The target is an anti-sigma factor antagonist from Chloroflexota.

Target sequence: MITLKHYPVSEKSAVVVMGGQLDADGCRQIELPLWEIIQQYPGSQLVIDLTYVNYLSSFAVGFLVEACGTVMQYGGKMSISNPQPHVYETLYLNGADMVIPIYESYKAALADGQYS

Starting antibody Fv, numbered sequentially along each chain: VH: DVQLQESGPSLVKPSQTLSLTCSVTGDSVTRDHWSWIRKFPGNRLEYMGYVRRDGEAHYNPSLKSRISITRDTSKNQYYLDLNSVTTEDTATYYCANYKLEYWGQGTLVTVSA VL: DIVLTQSPATLSVTPGNSVSLSCRASQSVSFTLHWYQQKSHESPRLLIKAVKFLASGIPSRFSGSGSGTDFTLSINSVETEDFGMYFCQQMNSDKRTFGGGTKLEIK

Predicted complex (target, then binder):
């Protein structure tokens, strides 16, 4: 079961919380809702929080990189927070951190974005 | 900023072991994975392998019987050993981080009798 | 093994003109396709990461596109400092590979 929720933090930042198994099927289920969320926060910092994601496939890494590109097209920034160790390993081995900054918590991600 | 510098012999005889050192500054060798790449005459690049931040090494299968990549965390260095070299191993050797964002200057190693 | 085939092998261009360099993979590499520039007497430099993302410090006249097996590096209005070798590189598997390169030279 895949879940997707979002929470505004300020007028220019929000946290998007994903949960469950993020594989090809999971990505397909949240693709349109995620697109709608991205459009709600143009020019904003979006932190994708992976606290409750227990599995991330290589397909899903590509999905997140594509979402990052979309956020940037709307003038925003995307980062990832709080991946479990095995999820982080998948992100790292696929090179996602070359494009999407990864933080230990959504608060760390928001703090870094505030400075830049 | 991360900087990498290769050092070692420029000439190695056939059948010997080619040994190179990469000195890393601006980051700890324990914080990333570290790669070796070579460029043959004629501009062909070959990824040779890497050593992980935990010390485990992974090699290009075409080299796995001859290659060793190791590190010394106290010196902040990592190393390439290529056994039983032939003239076909003549190349410019580069060290780089795992993501190939930072490269050394490269060192030409010629293998000849 | 994933083979990356770059074309053309040599591309002659007058500064100010625009060019496109091709990289074709023998099987899908998804987003893990990167582009490097290597000028004479220099080490390779990362230009484009993950198909389309400009690396730090790279001029906006460079861009990348493509998906699956077909990828393109574009240079709008080539400048004299752009001449040199261009390589694509993939990280989709444990065995990383480079393309054979395209030499960009002055016409």
């Amino acid at each position: 079961m895949i879940t997707l929720k979002h929470y505004p933090v300020s007028e220019k930042s929000a946290v998007v919380v994903m949960g469950g198994q993020l594989d090809a099927d999971g990505c397909r289920q949240i693709e349109l809702p995620l697109w709608e969320i991205i459009q709600q926060y143009p020019g904003s910092q979006l932190v994708i929080d992976l606290t409750y994601v227990n599995y991330l496939s290589s397909f899903a890494v590509g999905f997140l990189v594509e979402a990052c590109g979309t956020v940037m097209q709307y003038g925003g920034k995307m980062s990832i927070s709080n991946p479990q160790p095995h999820v982080y390993e998948t992100l790292y081995l696929n090179g996602a951190d070359m494009v999407i900054p990864i933080y230990e918590s959504y608060k760390a991600a928001l703090a870094d974005g505030q400075y830049s | 900023d991360v900087q990498l510098q290769e050092s070692g012999p420029s000439l190695v005889k056939p059948s010997q072991t080619l040994s190179l050192t990469c000195s890393v500054t601006g980051d700890s060798v324990t914080r990333d994975h570290w790669s070796w790449i070579r460029k043959f005459p004629g501009n062909r690049l070959e990824y040779m392998g890497y050593v992980r931040r935990d010390g485990e090494a992974h090699y290009n299968p075409s080299l796995k019987s001859r290659i060793s990549i190791t590190r010394d965390t106290s010196k902040n260095q990592y190393y390439l050993d290529l056994n039983s070299v032939t003239t076909e191993d003549t190349a410019t050797y580069y060290c780089a981080n795992y993501k190939l964002e930072y490269w050394g200057q490269g060192t030409l190693v010629t293998v000849s009798a | 093994d994933i083979v990356l085939t770059q074309s053309p092998a040599t591309l002659s261009v007058t500064p100010g003109n625009s060019v496109s360099l091709s990289c074709r993979a023998s099987q899908s590499v998804s987003f893990t396709l990167h582009w490097y520039q290597q000028k004479s007497h220099e080490s390779p430099r990362l230009l484009i990461k993950a198909v389309k993302f400009l690396a730090s410090g790279i001029p906006s006249r460079f861009s990348g596109s493509g998906s699956g097996t077909d990828f393109t590096l574009s240079i709008n209005s080539v400048e004299t400092e752009d001449f040199g070798m261009y390589f694509c590189q993939q990280m989709n598997s444990d065995k990383r590979t480079f393309g054979g390169g395209t030499k960009l030279e002055i016409k």

Every structure and binding outcome here comes from computation rather than measurement.

Q: The starting design is the first template, the best design so far. Its light-chain K52 forms a salt bridge with target E66. What does K52->S do?

A: It is predicted to weaken binding greatly, and the template stays. The antibody can no longer be placed reliably on the target. The lysine probably helps hold the pose, though its salt bridge may not be the whole reason.

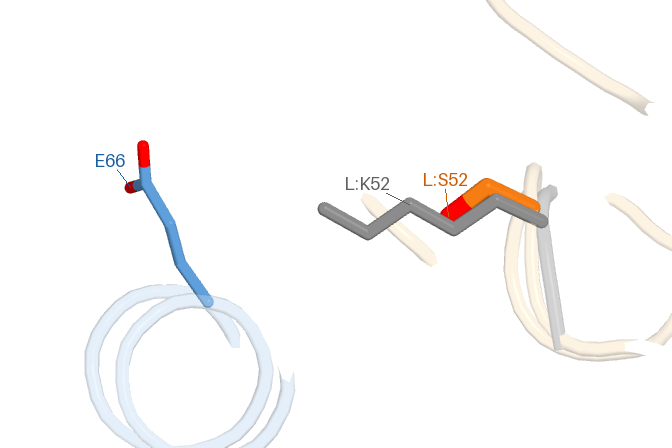
Light-chain K52->S near target E66, with the old side chain gray, the new one orange and the target blue. These views use one predicted model apiece and draw its polar contacts as dashes; the text follows the consensus of the predictions, so the two can differ.

Q: Heavy-chain K99, in CDR-H3, lies against target D97 and M98 and pairs with the charge of D97. How does K99->H fare?

A: It comes out ahead in the prediction and becomes the template. Histidine keeps the M98 contact, rests against target Y92, and hydrogen-bonds to D97 and the Y92 backbone. Heavy-chain E101 also reaches M98. A ring that combines packing with hydrogen bonding seems to suit this spot better than a flexible charge.

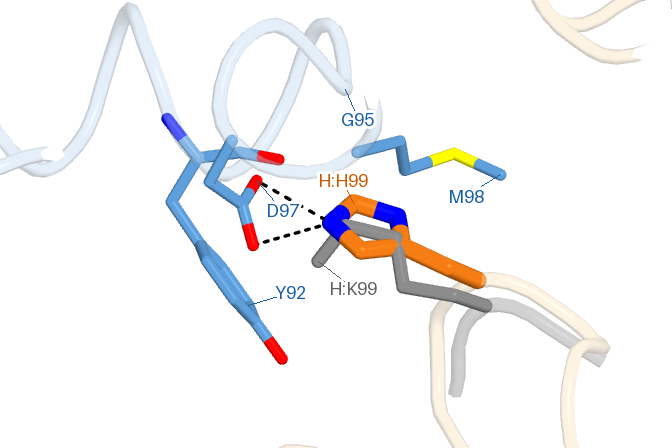
Heavy-chain K99->H among target Y92, G95, D97 and M98.

Q: Heavy-chain R53 and light-chain K52 form salt bridges with target E89 and E66 respectively, while light-chain S93 has no stable contact. What follows from heavy-chain R53->Y with light-chain K52->S and S93->G?

A: The variant falls far behind in the prediction. Neither tyrosine nor serine engages the target, and glycine only grazes target L93. K52->S, damaging alone, is the likeliest cause.

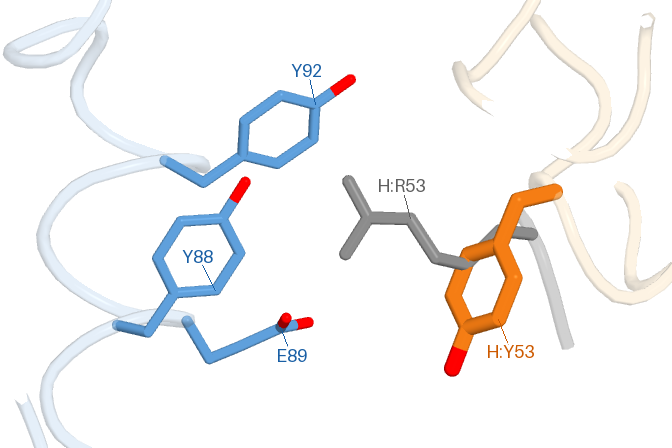
Heavy-chain R53->Y beside target Y88, E89 and Y92.

Q: What about heavy-chain R53->K alone, at the CDR-H2 position that pairs with target E89?

A: Predicted binding is about the same, so arginine stays. Lysine gives up the salt bridge and merely brushes target Y88, suggesting that this bridge is dispensable.

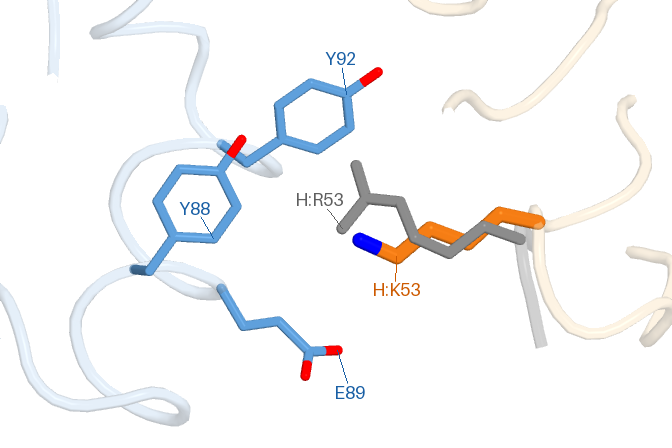
Heavy-chain R53->K beside target Y88, E89 and Y92.

Q: Light-chain F31, in CDR-L1, covers target V61, G62, V65 and N94. What does F31->W do?

A: The prediction is essentially level, and the template stays. Tryptophan covers the same patch plus target G95, and heavy-chain H99 settles against target D97. However, heavy-chain E101 loses target M98, light-chain K52 loses its bridge to target E66, and light-chain F53 loses V65. The larger ring's gains and losses may cancel.

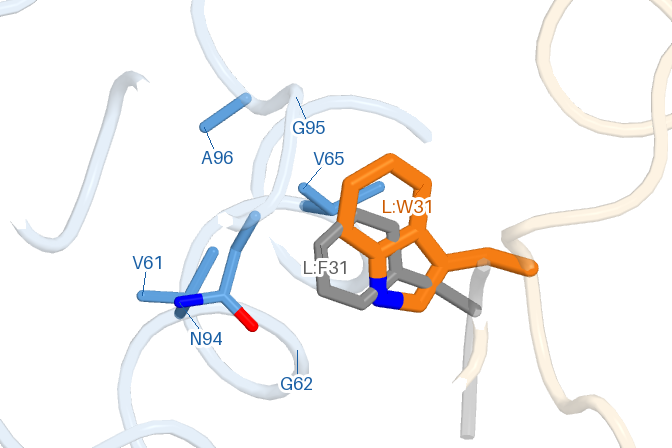
Light-chain F31->W over target V61, G62, V65, N94 and G95.

Q: Heavy-chain Y98 contacts target Y92 and L93, heavy-chain H99 contacts target Y92, D97 and M98, and light-chain F31 covers the patch around target V65. What happens with Y98->W, H99->M and F31->I together?

A: They are predicted to weaken binding sharply and are dropped. No dependable pose emerges, so contacts cannot assign the blame. Reshaping three interface rings at once may spoil the fit.

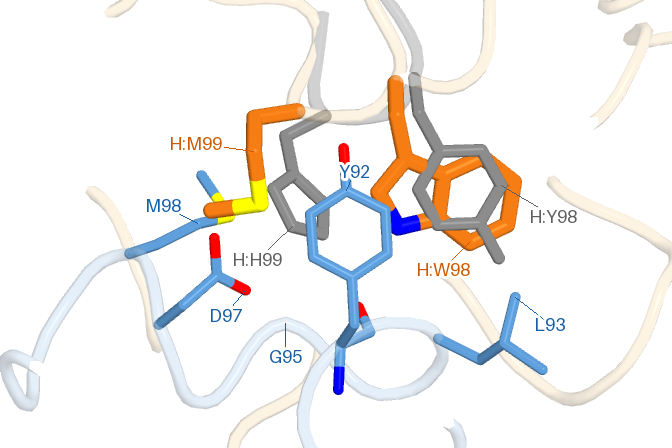
Heavy-chain H99->M and Y98->W, overlaid on the template's pose, near target Y92, L93, D97 and M98.

Q: This trial combines heavy-chain R53->N and E101->D with light-chain K52->Y. The old residues touch target E89, M98 and E66 respectively. How does it compare?

A: It comes out behind in the prediction. None of the replacements holds a contact. Heavy-chain H99 also loses its bond to the target Y92 backbone, and light-chain F53 leaves target V65 and G69, so the cost may be spread across the interface.

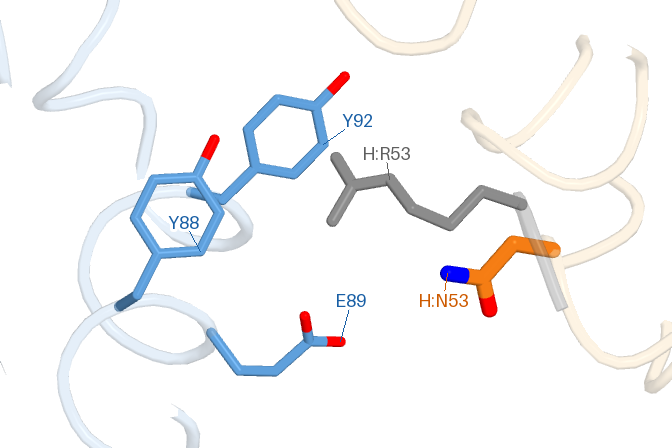
Heavy-chain R53->N beside target Y88, E89 and Y92.

Q: Light-chain F31->Y adds a hydroxyl to the ring lying on target V61, G62, V65 and N94. What is the effect?

A: Predicted binding hardly moves, and phenylalanine stays. Tyrosine keeps those contacts and hydrogen-bonds to the N94 backbone. That gain may be offset as light-chain K52 parts from target E66, and light-chain F53 from target V65 and G69.

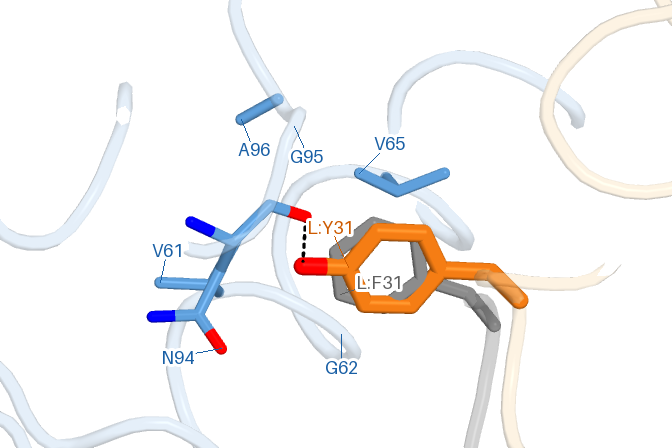
Light-chain F31->Y over target V61, G62, V65 and N94.

Q: Heavy-chain Y98, in CDR-H3, rests on target Y92 and L93 and hydrogen-bonds to the L93 backbone. What does Y98->D do?

A: The change is predicted to weaken binding. Aspartate touches and hydrogen-bonds to Y92 but abandons L93. Light-chain T32 gains target N94, while heavy-chain D32 loses its bond to Y92 and heavy-chain R53 its bridge to target E89. A small charged group is probably a poor substitute for a ring against these largely nonpolar side chains.

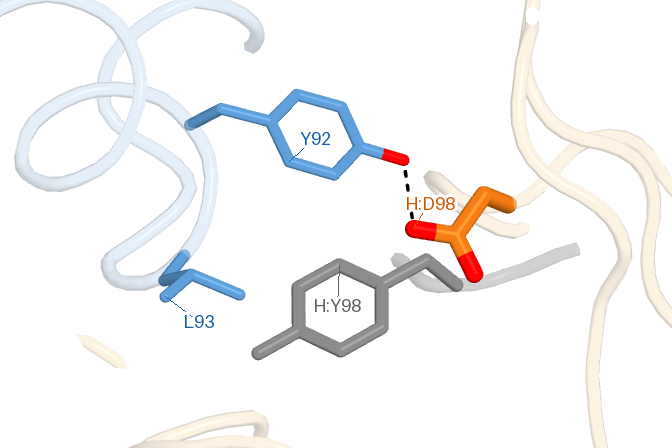
Heavy-chain Y98->D beside target Y92 and L93.

Q: Heavy-chain H33 grazes target E89, Y92 and L93, heavy-chain Y98 rests on the latter two, and light-chain F31 spans target V61, G62, V65 and N94. How do H33->M, Y98->N and F31->T fare together?

A: The prediction puts them behind the template. Methionine lies against Y92 and L93, asparagine touches Y92 and bonds to its backbone, and threonine keeps only G62 and V65. New contacts from other residues to L93 and N94 apparently cannot make up for the lost rings, though no change is isolated.

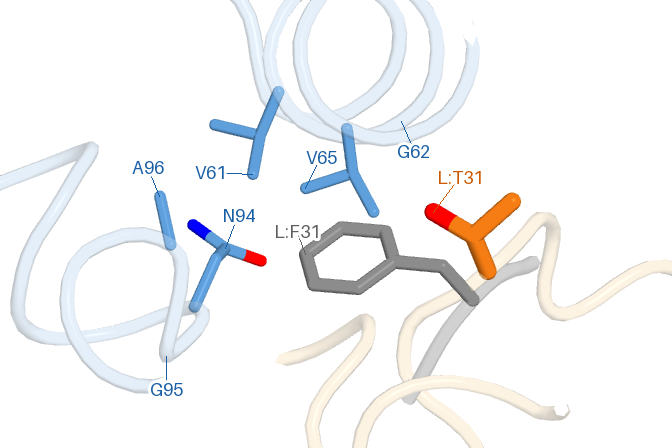
Light-chain F31->T near target V61, G62, V65 and N94.

Q: Light-chain K49, a framework residue, lies against target M98 and hydrogen-bonds to its backbone. What happens when K49->M joins heavy-chain Y50->T and light-chain S30->T, both at positions without lasting contacts?

A: The prediction is roughly a tie, and the template stays. Methionine touches target M98 and V99, the threonines remain unengaged, and heavy-chain R52 loses its salt bridge to target E89. Extra nonpolar packing may compensate for the missing polar contacts.

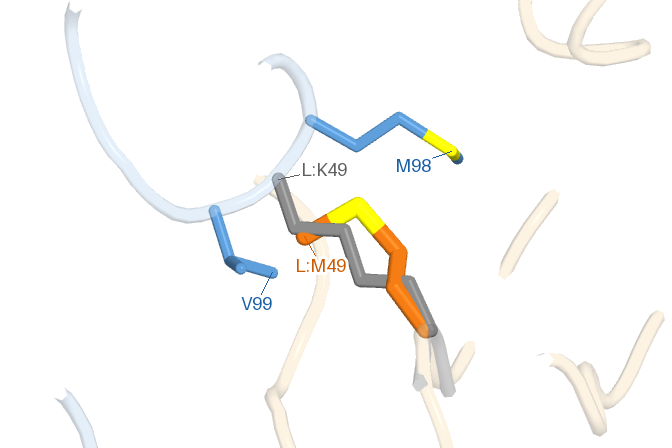
Light-chain K49->M beside target M98 and V99.

Q: Heavy-chain Y98 contacts target Y92 and L93, while light-chain H34 and K49 both contact target M98. What comes of Y98->F, H34->V and K49->R?

A: Predicted binding weakens greatly. Phenylalanine and arginine keep the packing but lose their predecessors' backbone hydrogen bonds, and valine misses M98. Heavy-chain E101 also leaves M98, and the salt bridges of heavy-chain R52 and light-chain K52 break. Looser packing around M98 is one plausible cause.

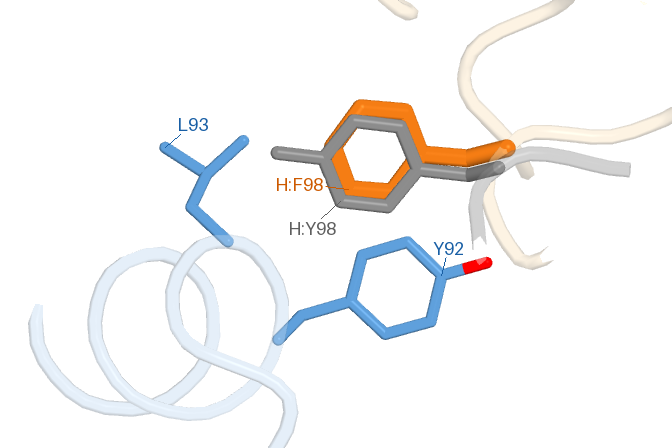
Heavy-chain Y98->F beside target Y92 and L93.

Q: Heavy-chain D32 hydrogen-bonds to target Y92, heavy-chain H99 engages target Y92, D97 and M98, and light-chain V51 has no regular partner. How do D32->E, H99->K and V51->T compare?

A: They come out behind in the prediction. Glutamate keeps the Y92 bond and threonine stays unengaged. Lysine touches M98 and restores the D97 salt bridge but loses Y92. Since this reverses the earlier favorable change, it probably explains the decline.

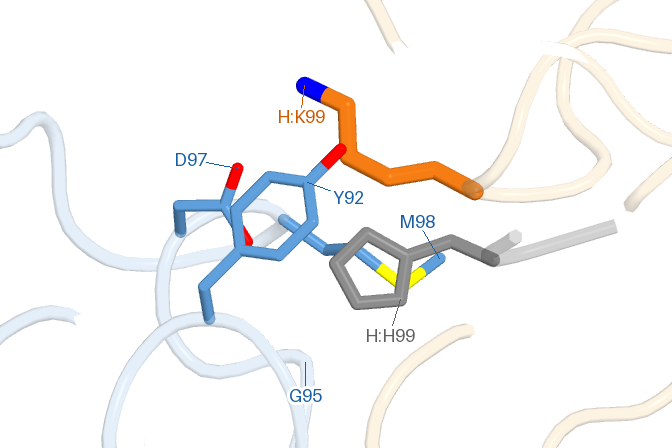
Heavy-chain H99->K among target Y92, G95, D97 and M98.

Q: Heavy-chain D32 hydrogen-bonds to target Y92, heavy-chain Y98 lies on target Y92 and L93 and bonds to the L93 backbone, and light-chain K95 has no stable contact. What do D32->Q, Y98->F and K95->P do?

A: Together they are predicted to strengthen binding, and all enter the template. Glutamine lies against Y92, phenylalanine keeps the packing without the hydrogen bond, and heavy-chain H33 gains a backbone hydrogen bond with Y92. Proline does not engage the target. A better fit around Y92 may be responsible, but no single change can be credited, and Y98->F has also appeared in a variant that falls far behind.

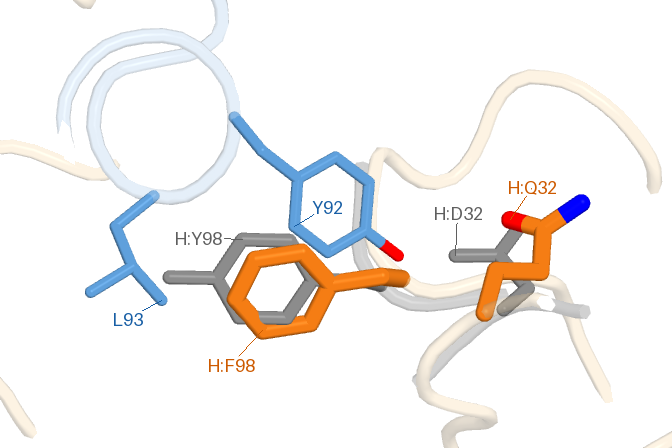
Heavy-chain Y98->F and D32->Q beside target Y92 and L93.

Q: In the new template, light-chain F31 still covers target V61, G62, V65 and N94. What does F31->M do?

A: There is little predicted difference, so it is not adopted. Methionine keeps only G62 and V65, and heavy-chain Q32, H99 and E101 each give up some contact. Gains may balance this: H99 presses on target D97, light-chain M91 meets target M98, and light-chain R96 bonds to the target L93 backbone.

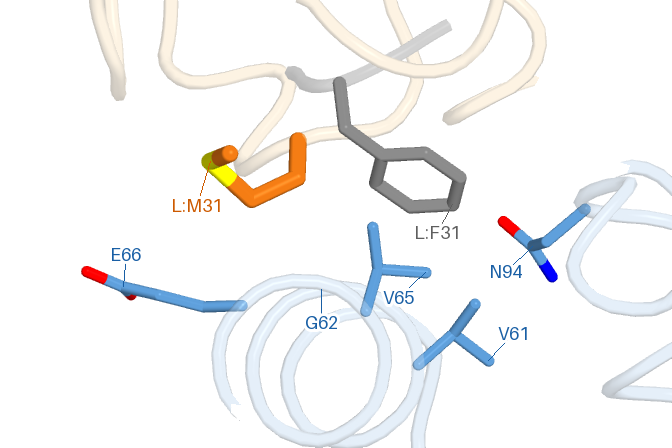
Light-chain F31->M near target V61, G62, V65, E66 and N94.

Q: And light-chain F31->L, on that same patch?

A: This one comes out behind in the prediction. Leucine touches target G62, V65 and E66 but misses V61 and N94. Light-chain T32 picks up N94, while heavy-chain Q32 leaves target Y92. Methionine sheds the same patch contacts without penalty, so the difference may lie in leucine's branched shape or in less compensation elsewhere.

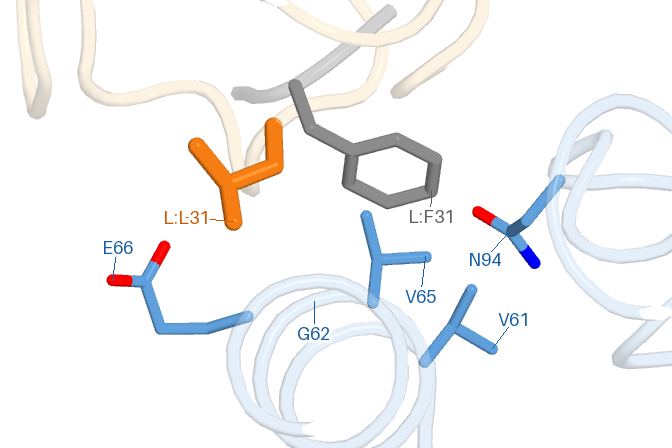
Light-chain F31->L near target V61, G62, V65, E66 and N94.

Q: Heavy-chain R52 and R53 both pair with target E89, and R53 also leans on target Y92. What happens when R52->D and R53->H accompany light-chain F31->L on the patch around target V65?

A: The set is predicted to weaken binding. Aspartate finds no partner, histidine only skims E89, leucine again shifts toward target E66, and heavy-chain Q32 loses Y92. Removing positive charge near E89 may hurt, but F31->L alone gives a similar outcome.

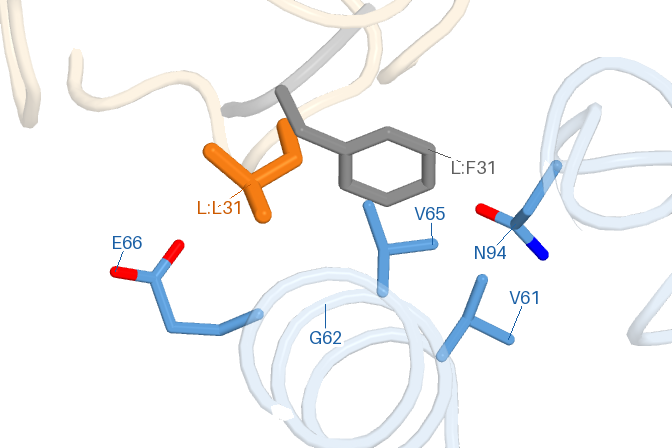
Light-chain F31->L beside target V61, G62, V65, E66 and N94.

Q: Heavy-chain R53 contacts target E89 and Y92, heavy-chain H99 contacts target Y92, D97 and M98, and light-chain K49 holds M98. How do R53->F, H99->N and K49->V fare?

A: They land far behind in the prediction and are dropped. Phenylalanine makes no lasting contact, asparagine keeps D97 and M98 but not Y92, and valine touches M98 without the backbone bond. Heavy-chain Q32 also leaves Y92, so the combined retreat from that residue is a likely cause.

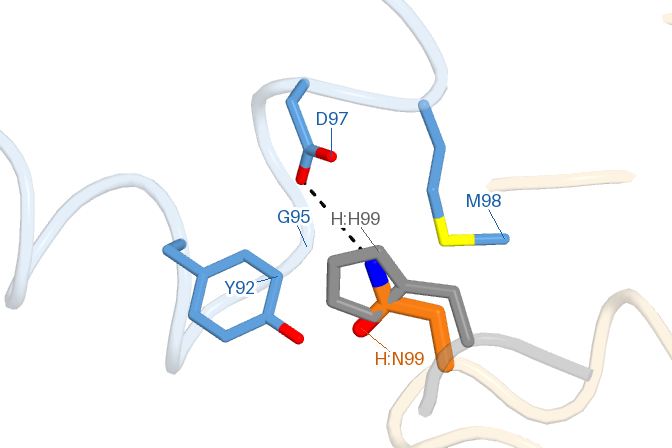
Heavy-chain H99->N among target Y92, G95, D97 and M98.

The best design carries heavy-chain D32->Q, Y98->F and K99->H with light-chain K95->P. It comes out far ahead of the start in the prediction, with a confidently modelled interface.

Final sequence: VH: DVQLQESGPSLVKPSQTLSLTCSVTGDSVTRQHWSWIRKFPGNRLEYMGYVRRDGEAHYNPSLKSRISITRDTSKNQYYLDLNSVTTEDTATYYCANFHLEYWGQGTLVTVSA VL: DIVLTQSPATLSVTPGNSVSLSCRASQSVSFTLHWYQQKSHESPRLLIKAVKFLASGIPSRFSGSGSGTDFTLSINSVETEDFGMYFCQQMNSDPRTFGGGTKLEIK

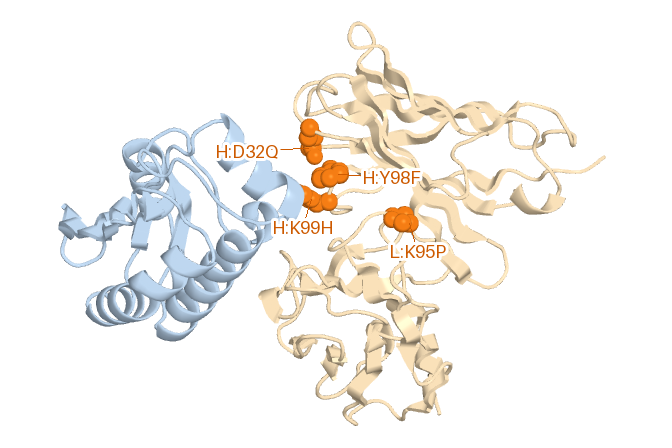
The final complex, with the target pale blue, the antibody pale orange and the side chains that differ from the start as orange spheres.

The predictions favor a binder that surrounds target Y92 and M98. The clearest preference is histidine over lysine at heavy-chain 99, where the ring touches both and hydrogen-bonds to target D97. Heavy-chain 98 suits phenylalanine or tyrosine against target Y92 and L93, with heavy-chain Q32 and H33 alongside. Light-chain H34 and K49 and heavy-chain E101 complete the packing around M98.

Along the target helix bearing V65 and E66, the predictions favor keeping lysine at light-chain 52, next to the nonpolar ring of light-chain F53, and an aromatic residue or methionine at light-chain 31. Heavy-chain R52 and R53 complement target E89, although either salt bridge can lapse without a clear predicted cost.

The predictions argue against serine at light-chain 52, leucine at light-chain 31, aspartate at heavy-chain 98, and combined changes that strip packing from target Y92 or M98.